# Nanobody variants against a sigma factor-like DNA-binding protein

The target was a sigma factor-like helix-turn-helix DNA-binding protein from Eubacteriales.

Target sequence: MENKITYTEKHVFNTFKYLPSIREQVFYTSNFSLIDTLIDMEILLEKSKLTPYQYEIFLLYYIEGYTLQEIANMYGHYNHNTPRDTIKRIKKKISKVLDSWGDV

Starting nanobody sequence: EVQLLESGGGEVQPGGSLRLSCAASGFDFSDYRMSWYRQAPGKQREWVSIIYPYGLAQYAESVKGRFTISRDNAKNTLYLQMSSLRAEDTAVYYCARVALLAERPREEGSMDYWGQGTLVTVKP

The two are predicted to dock like this:
């Protein structure tokens, strides 16, 4: 056990949004203390069990930084699940795993 | 170990078609965005196409409408269907894996593994 590092939901989603900056900081400053954070985010994603579609939307929105409208345009005539609704489901899955990291 | 092995290259007349394959092993293929690149003699390697884990595809403007990227996650295989081939499509074509959380997946520096390449020659 080590898991007294506490990740709030807000911090986690901010971290995903700023992953490029975090990776750049590790590279240019040789500050490898951030590597543990990157590893934790990868583990969190793996344990969240996102569907392939949810993961694709996650990559577009959080990692690549597209707006919800830009993502919607990429899928053309898809009108079953909006990107916004998919993001809500992604957040719910990630938050559920994150809550288990804080458990006994 | 990660391996990417391209096949399907060859010689073809202008206007012809070829289908390239890339057999992937050593990693969870369905987790990764995958790309095709190409390099013509004496030129920089250039991005051709990317496919996302669920199947969203994007293309360089020079190949849009003529090339189709696809993937079969059950077979761990990436494909590039090329049609209406032109002399300027002559190049070595490379399969590449996008690093798992790369923010700029169409930049060459975001590829963490490359295949050996397969040569496509479109006769003048």
């Amino acid at each position: 056990m080590e898991n007294k590092i506490t990740y709030t939901e807000k911090h986690v989603f901010n971290t995903f949004k700023y992953l490029p900056s975090i990776r750049e900081q590790v590279f240019y400053t040789s500050n490898f203390s951030l590597i543990d954070t990157l590893i934790d985010m990868e583990i969190l994603l793996e344990k969240s069990k996102l569907t392939p579609y949810q993961y694709e939307i996650f990559l577009l929105y959080y990692i690549e930084g597209y707006t919800l409208q830009e993502i919607a345009n990429m899928y053309g005539h898809y009108n079953h699940n909006t990107p916004r609704d998919t993001i809500k489901r992604i957040k719910k899955k990630i938050s559920k795993v994150l809550d288990s990291w804080g458990d006994v | 170990e990660v391996q990417l092995l391209e096949s399907g290259g060859g010689e073809v007349q202008p206007g012809g078609s070829l289908r390239l394959s890339c057999a992937a092993s050593g990693f969870d293929f369905s987790d990764y965005r995958m790309s095709w690149y190409r390099q013509a003699p004496g030129k920089q390697r250039e991005w051709v196409s990317i496919i996302y884990p669920y199947g969203l595809a994007q293309y360089a403007e020079s190949v849009k409408g003529r090339f189709t990227i696809s993937r079969d996650n059950a077979k761990n295989t990436l494909y590039l269907q090329m049609s209406s081939l032109r002399a300027e499509d002559t190049a070595v074509y490379y399969c590449a894996r996008v690093a798992l959380l790369a923010e700029r997946p169409r930049e060459e520096g975001s590829m963490d593994y490359w295949g050996q390449g397969t040569l496509v020659t479109v006769k003048p």

All structures were computed, and each outcome came from comparing predicted interfaces rather than from measurement.

## CDR3 and the surface around target I63

The first variant carried L101F in the nanobody's CDR3, where the leucine lay against target L45 and I63 and made a backbone hydrogen bond to target R23. Predicted binding was stronger, and this variant became the template, the design on which further mutations were made. The phenylalanine gave up the hydrogen bond but kept both packing partners and also reached target L19, E42 and L59. Elsewhere, binder D31 gained a backbone hydrogen bond to target Y55. The larger ring probably filled this mostly hydrophobic site more completely.

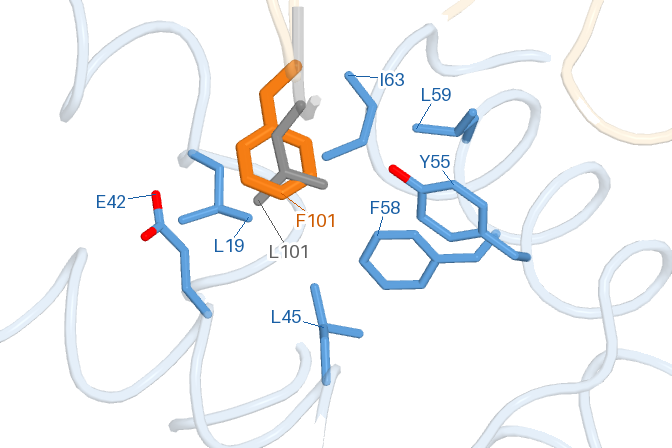
L101F among target L19, E42, L45, L59 and I63, with the old side chain gray, the new one orange and target residues blue. Here and below, any dashes link polar atoms that lie close in one sampled model; the text counts only contacts that most of the models share.

A102M lengthened the neighbouring alanine, which only grazed target I63 and E64. Predicted affinity hardly moved, and the template kept alanine. Methionine merely brushed the same residues and target R23, while binder D31 lost its hydrogen bond and binder F101 its contact with target L59. The added bulk apparently found little surface to bury.

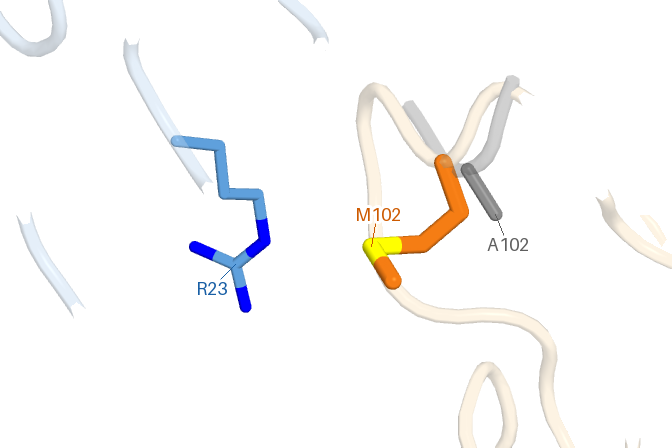
A102M beside target R23.

## CDR1 and CDR2 along target E56 to E64

Y52R replaced a CDR2 tyrosine that rested on target E56, L60 and E64 and formed a hydrogen bond with E64. The mutation was predicted to be tolerated, with no clear gain, and was not adopted. Arginine still lay against target E56 and L60 and now made a salt bridge with E64. One polar link to the carboxylate seemed to stand in for the other.

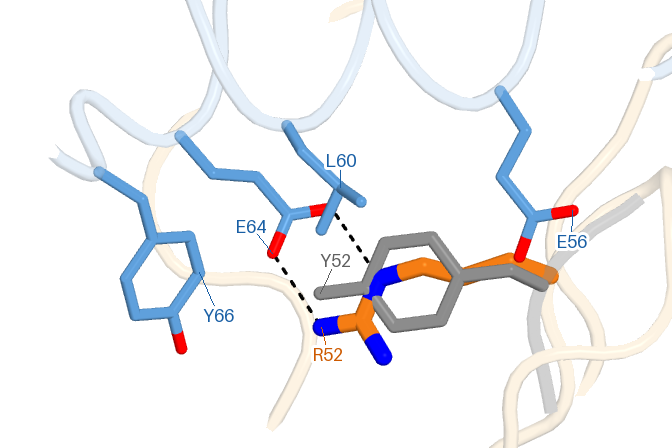
Y52R with target E56, L60, E64 and Y66.

P53E put an acid in place of the CDR2 proline that sat against target Y55 and L59. The modelled interface deteriorated sharply, so proline stayed. The variant could not be placed reliably on the target, leaving its contacts unknown. A carboxylate would plausibly be ill suited to a nonpolar patch near the acidic target E56, and removing proline may also have loosened the loop.

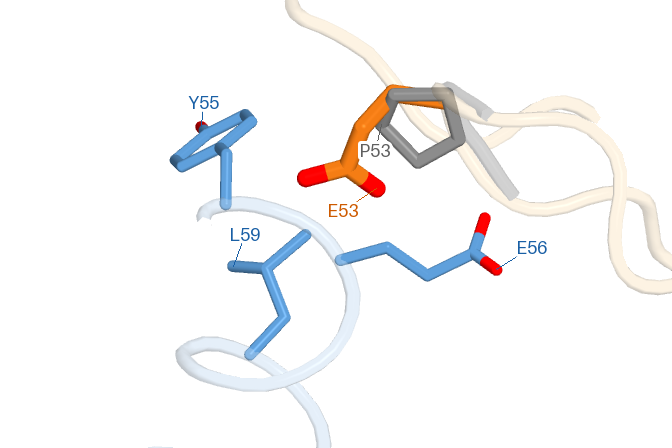
P53E laid onto the template's pose, with target Y55, E56 and L59.

In CDR1, R33L exchanged an arginine that touched target L59 and formed a salt bridge with target E64. This variant was expected to be a much weaker binder and was set aside. No dependable binding arrangement emerged. Leucine could in principle supply nonpolar contact, but it cannot pair with a carboxylate, which suggested that the salt bridge mattered.

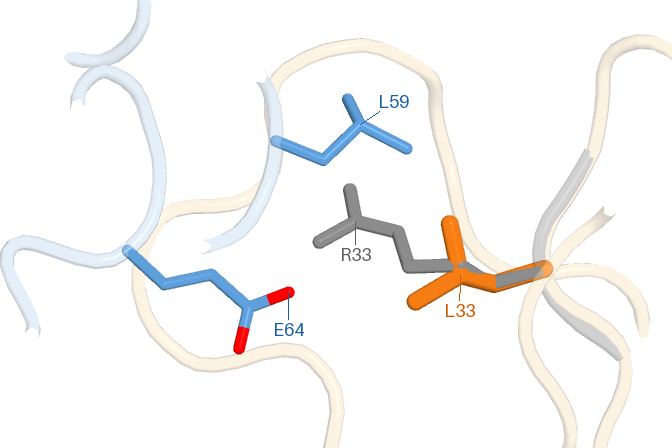
R33L superimposed on the template's pose, near target L59 and E64.

L56I altered a CDR2 leucine that contacted target L60, M74 and Y75 and made a backbone hydrogen bond to target E56. Predicted affinity decreased, and leucine was retained. Isoleucine preserved the hydrogen bond and the contacts with target M74 and Y75, but leaned on target E56 instead of L60. Branching closer to the backbone probably traded a good hydrophobic partner for a less suitable, charged one.

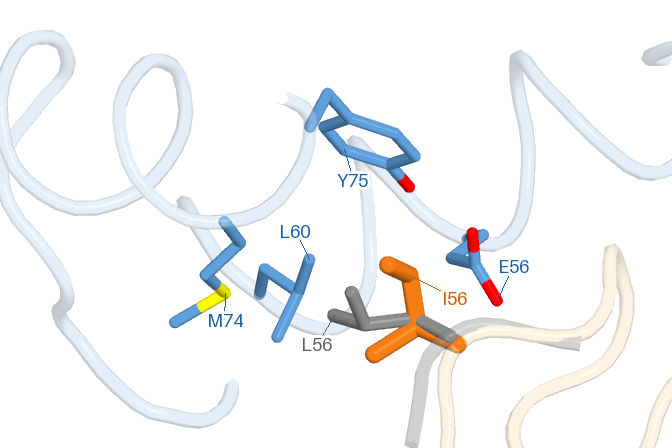
L56I among target E56, L60, M74 and Y75.

L56M gave the same position, facing target L60, M74 and Y75, an unbranched side chain. Predicted binding was about as strong as before, and the template stood. Methionine reached all of those partners, although the backbone hydrogen bond to target E56 disappeared. Together with the isoleucine result, this suggested that reaching target L60 counted for more here than that bond.

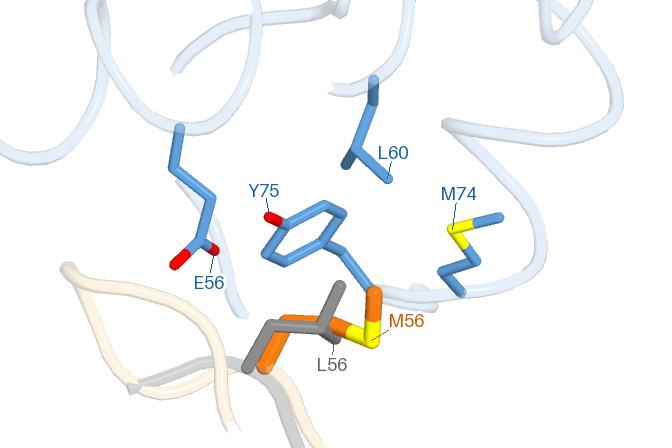
L56M with target E56, L60, M74 and Y75.

## The patches at target P20 and P52

E103M removed the charge from a CDR3 glutamate that lay against target P20. The modelled interface was essentially as good as before, and the mutation was not carried forward. Methionine made the same contact, while binder F101 drew away from target L59. A long nonpolar side chain seemed to offer no net advantage over a long acidic one.

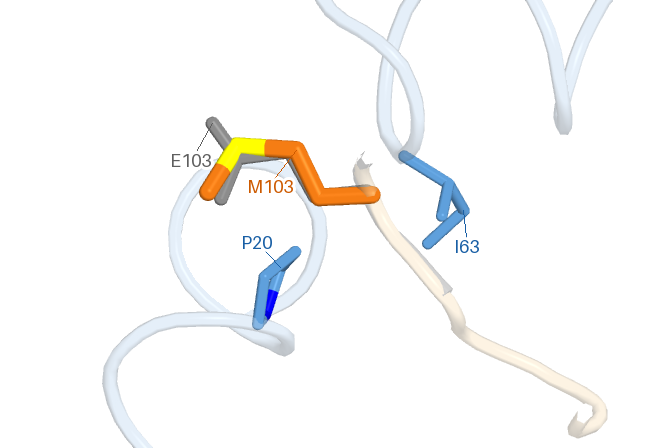
E103M near target P20 and I63.

Y54F took the hydroxyl off a CDR2 tyrosine that covered target P52, Y53 and E56 and made a backbone hydrogen bond to E56. Predicted affinity stayed level, and tyrosine remained. Phenylalanine reproduced all these interactions, though binder F101 again lost touch with target L59. The ring and backbone thus appeared to do the work at this position.

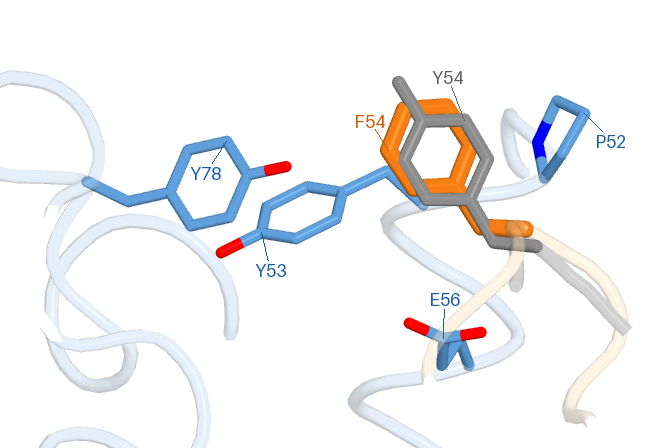
Y54F with target P52, Y53, E56 and Y78.

## The three loops around target L59, I63 and E64

F101R placed a charged side chain where the CDR3 phenylalanine met target L19, E42, L45, L59 and I63. The mutation was predicted to be severely damaging, and the template kept its ring. There was no trustworthy model of the bound variant. Although target E42 offered a possible charge partner, burying arginine among leucines and isoleucine probably cost more than such a pairing could return.

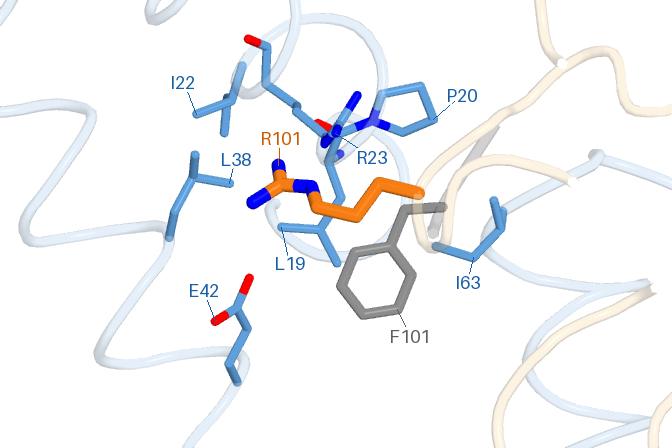
F101R laid onto the template's pose, with target L19, R23, L38, E42 and I63.

Y52W enlarged the CDR2 tyrosine that spanned target E56, L60 and E64 and hydrogen-bonded to E64. Predicted binding was far weaker, and the variant was dropped. Its placement on the target was too uncertain to assign contacts. The broad indole may have crowded the site, and it could not be expected to present a hydrogen bond donor where tyrosine had.

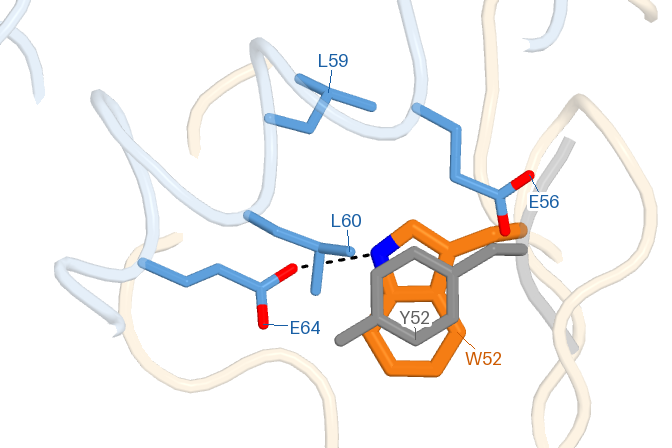
Y52W with target E56, L59, L60 and E64.

Y52K substituted lysine for the same tyrosine, the hydrogen bond partner of target E64. Predicted affinity decreased steeply, leaving the template unchanged. No well-defined complex was obtained. Since arginine had been tolerated, positive charge alone was evidently insufficient. Tyrosine and arginine both combine a flat group with a far-reaching donor, a geometry that lysine lacks and tryptophan may match poorly.

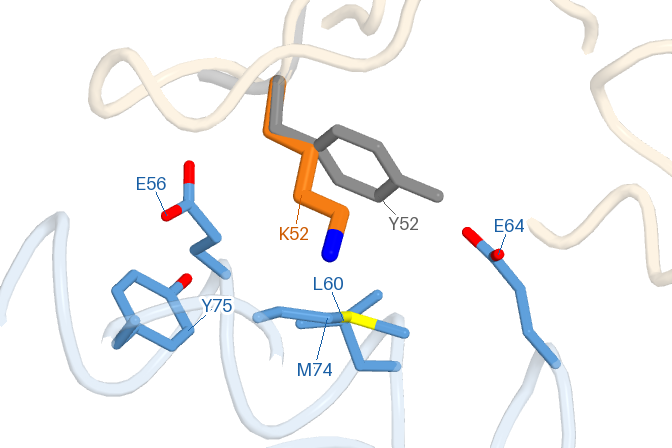
Y52K overlaid on the template's pose, with target E56, L60, E64, M74 and Y75.

R33I introduced a branched hydrophobe at the CDR1 arginine that lay on target L59 and paired with target E64. The modelled interface deteriorated greatly, and arginine was kept. As with leucine, the nanobody found no convincing position on the target. Both results pointed to a need for arginine's charge or reach, without separating the two.

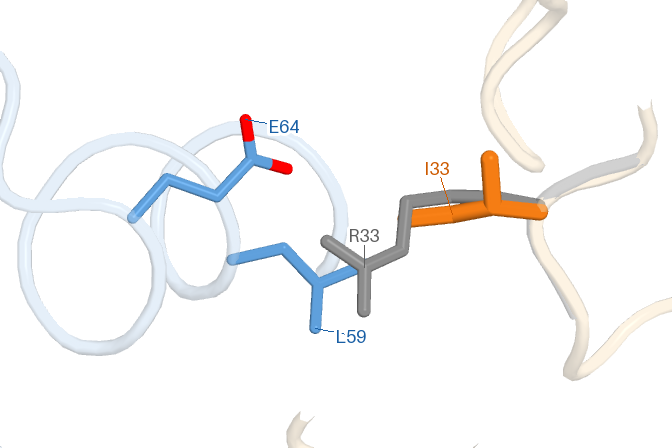
R33I laid onto the template's pose, beside target L59 and E64.

P53Y set an aromatic side chain where the CDR2 proline touched target Y55 and L59. The result was expected to be a far weaker binder and was not retained. Its contacts could not be established. Because this neutral residue fared badly, as glutamate had, charge was unlikely to be the whole explanation at this position, and proline's compact shape or backbone constraint probably contributed.

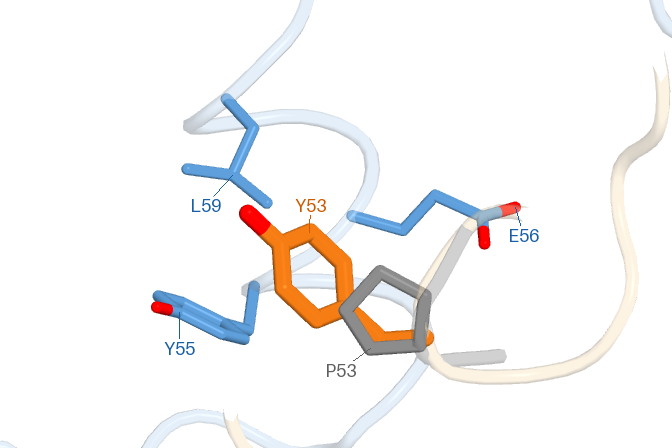
P53Y superimposed on the template's pose, with target Y55, E56 and L59.

## CDR3 beside target P20

E103A cut the CDR3 glutamate resting on target P20 back to a methyl group. The modelled interface improved, and the variant, now L101F+E103A, became the template. Alanine still touched target P20. Binder F101 gained target L38 and lost target L59, binder P53 gained target E56, and binder D31 lost its backbone hydrogen bond to target Y55. As methionine had brought no gain, removing the charge was not sufficient by itself. The benefit may have come from a small resettling of the loops.

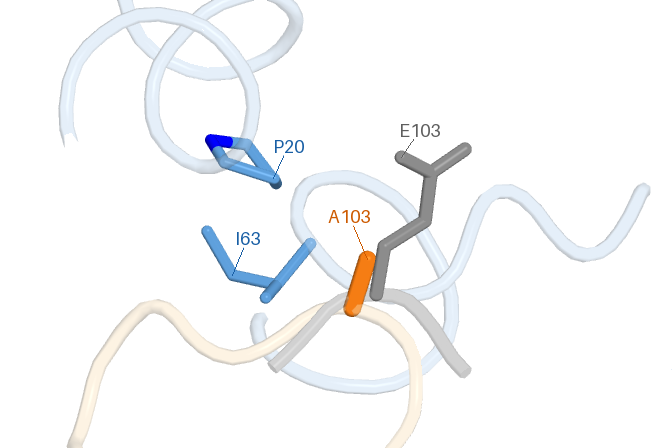
E103A near target P20 and I63.

A103L replaced the new alanine, still against target P20, with a larger, branched side chain. Predicted binding became much weaker, so alanine stayed. No reliable bound structure was available to show why. Length alone seemed an unlikely cause, because glutamate and methionine had both fitted, but leucine's fork may have been harder to accommodate.

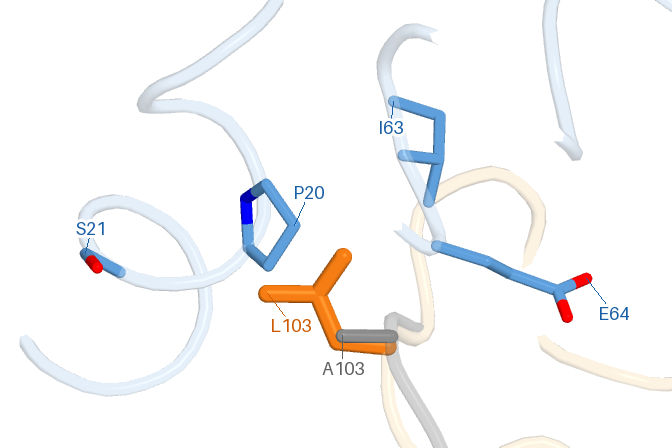
A103L laid onto the template's pose, with target P20, S21, I63 and E64.

A103K put a long, basic side chain at the same contact with target P20. It was predicted to be tolerated, about level with the template, which kept alanine. Lysine maintained the contact, while binder P53 lost touch with target E56. This fitted the idea that unbranched chains could bend clear of the surface, although the contacts did not explain why lysine matched alanine when methionine had only matched glutamate.

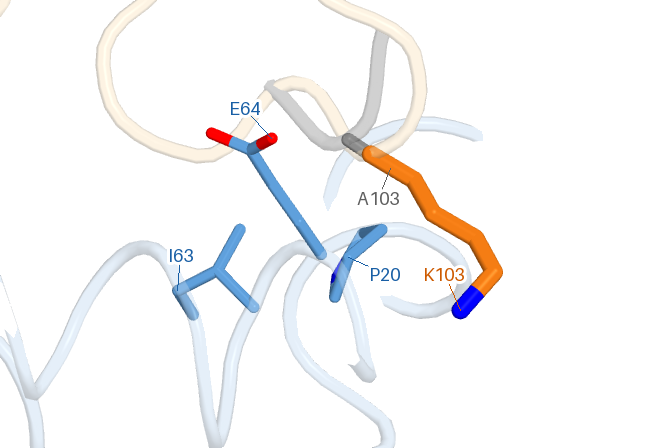
A103K with target P20, I63 and E64.

## CDR2 and CDR1 beside target Y55

P53F changed the CDR2 proline, which in this template contacted target P52, Y55, E56 and L59. Predicted affinity decreased, and the mutation was left behind. Phenylalanine touched the same residues and made a backbone hydrogen bond to target E56, while binder L56 lost its own bond to that residue. The ring therefore reached no new partner and may have distorted a turn that proline had held in shape.

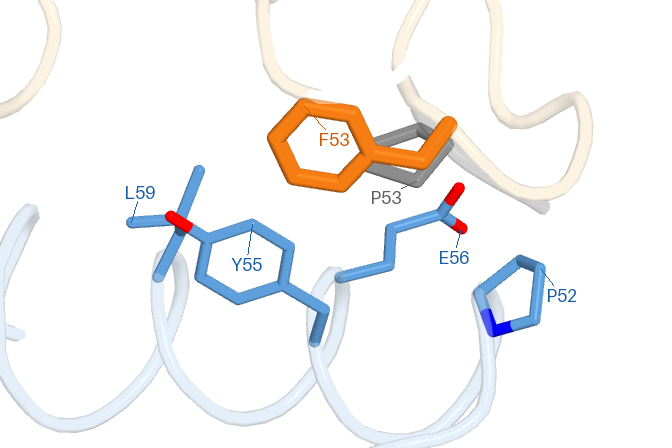
P53F among target P52, Y55, E56 and L59.

D31S exchanged the CDR1 aspartate lying against target Y55 for a smaller, neutral residue. The mutation was predicted to be advantageous and joined the template. Serine touched the same tyrosine, so the contacts did not account for the gain. One possibility was that a hydroxyl cost less than a carboxylate to shield from water beside the aromatic ring.

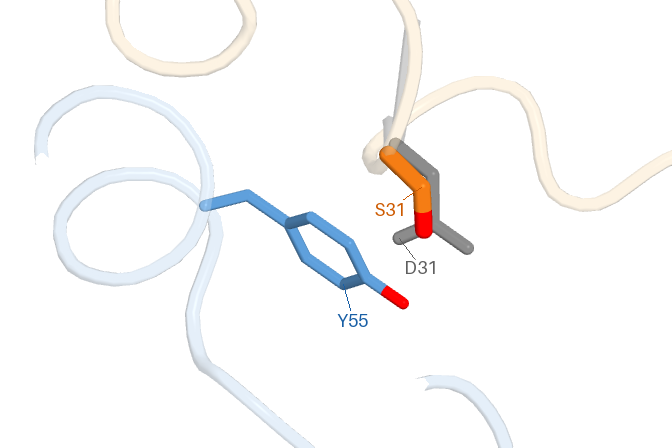
D31S beside target Y55.

## The interface as a whole

The best design of the series was L101F+E103A+D31S. Its predicted binding was far stronger than that of the starting nanobody, and its interface was modelled with confidence.

Final nanobody sequence: EVQLLESGGGEVQPGGSLRLSCAASGFDFSSYRMSWYRQAPGKQREWVSIIYPYGLAQYAESVKGRFTISRDNAKNTLYLQMSSLRAEDTAVYYCARVALFAARPREEGSMDYWGQGTLVTVKP

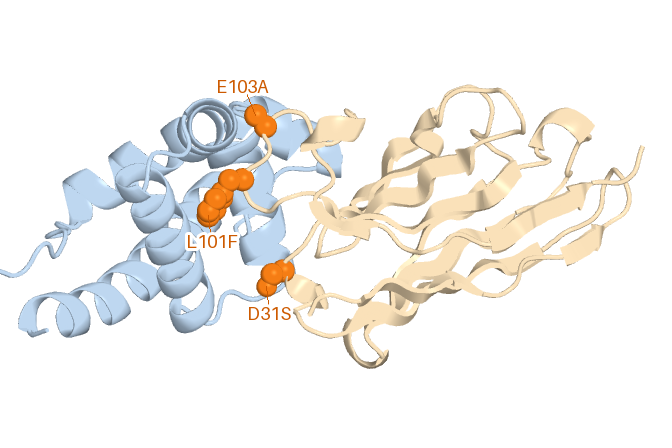
The whole final complex, with the target pale blue, the binder pale orange and the side chains that differ from the start as orange spheres.

In this model, binder F101 nestled among target L19, L38, M41, E42, L45 and I63. Binder A99 touched target R23, binder P105 touched target E64, and binder R104 formed a salt bridge with target E24, although no variant tested these three positions.

The predictions favored a binder that filled the hydrophobic site around target L45 and I63 with phenylalanine at position 101 and met target E64 with arginine at 33 and tyrosine or arginine at 52. In the rest of CDR2, they favored proline at 53, accepted either tyrosine or phenylalanine at 54, and preferred leucine or methionine reaching target L60 from 56. Binder residues 54 to 56 also held target E56 through backbone hydrogen bonds. Serine at binder position 31 and alanine or lysine at 103 fared better than the original acids, whereas extra bulk at 102 added nothing.

The binder changes to avoid, by the same predictions, were arginine in the hydrophobic site at 101, aliphatic replacements for R33, tryptophan or lysine at 52, acidic or aromatic replacements for P53, isoleucine at 56 and leucine at 103.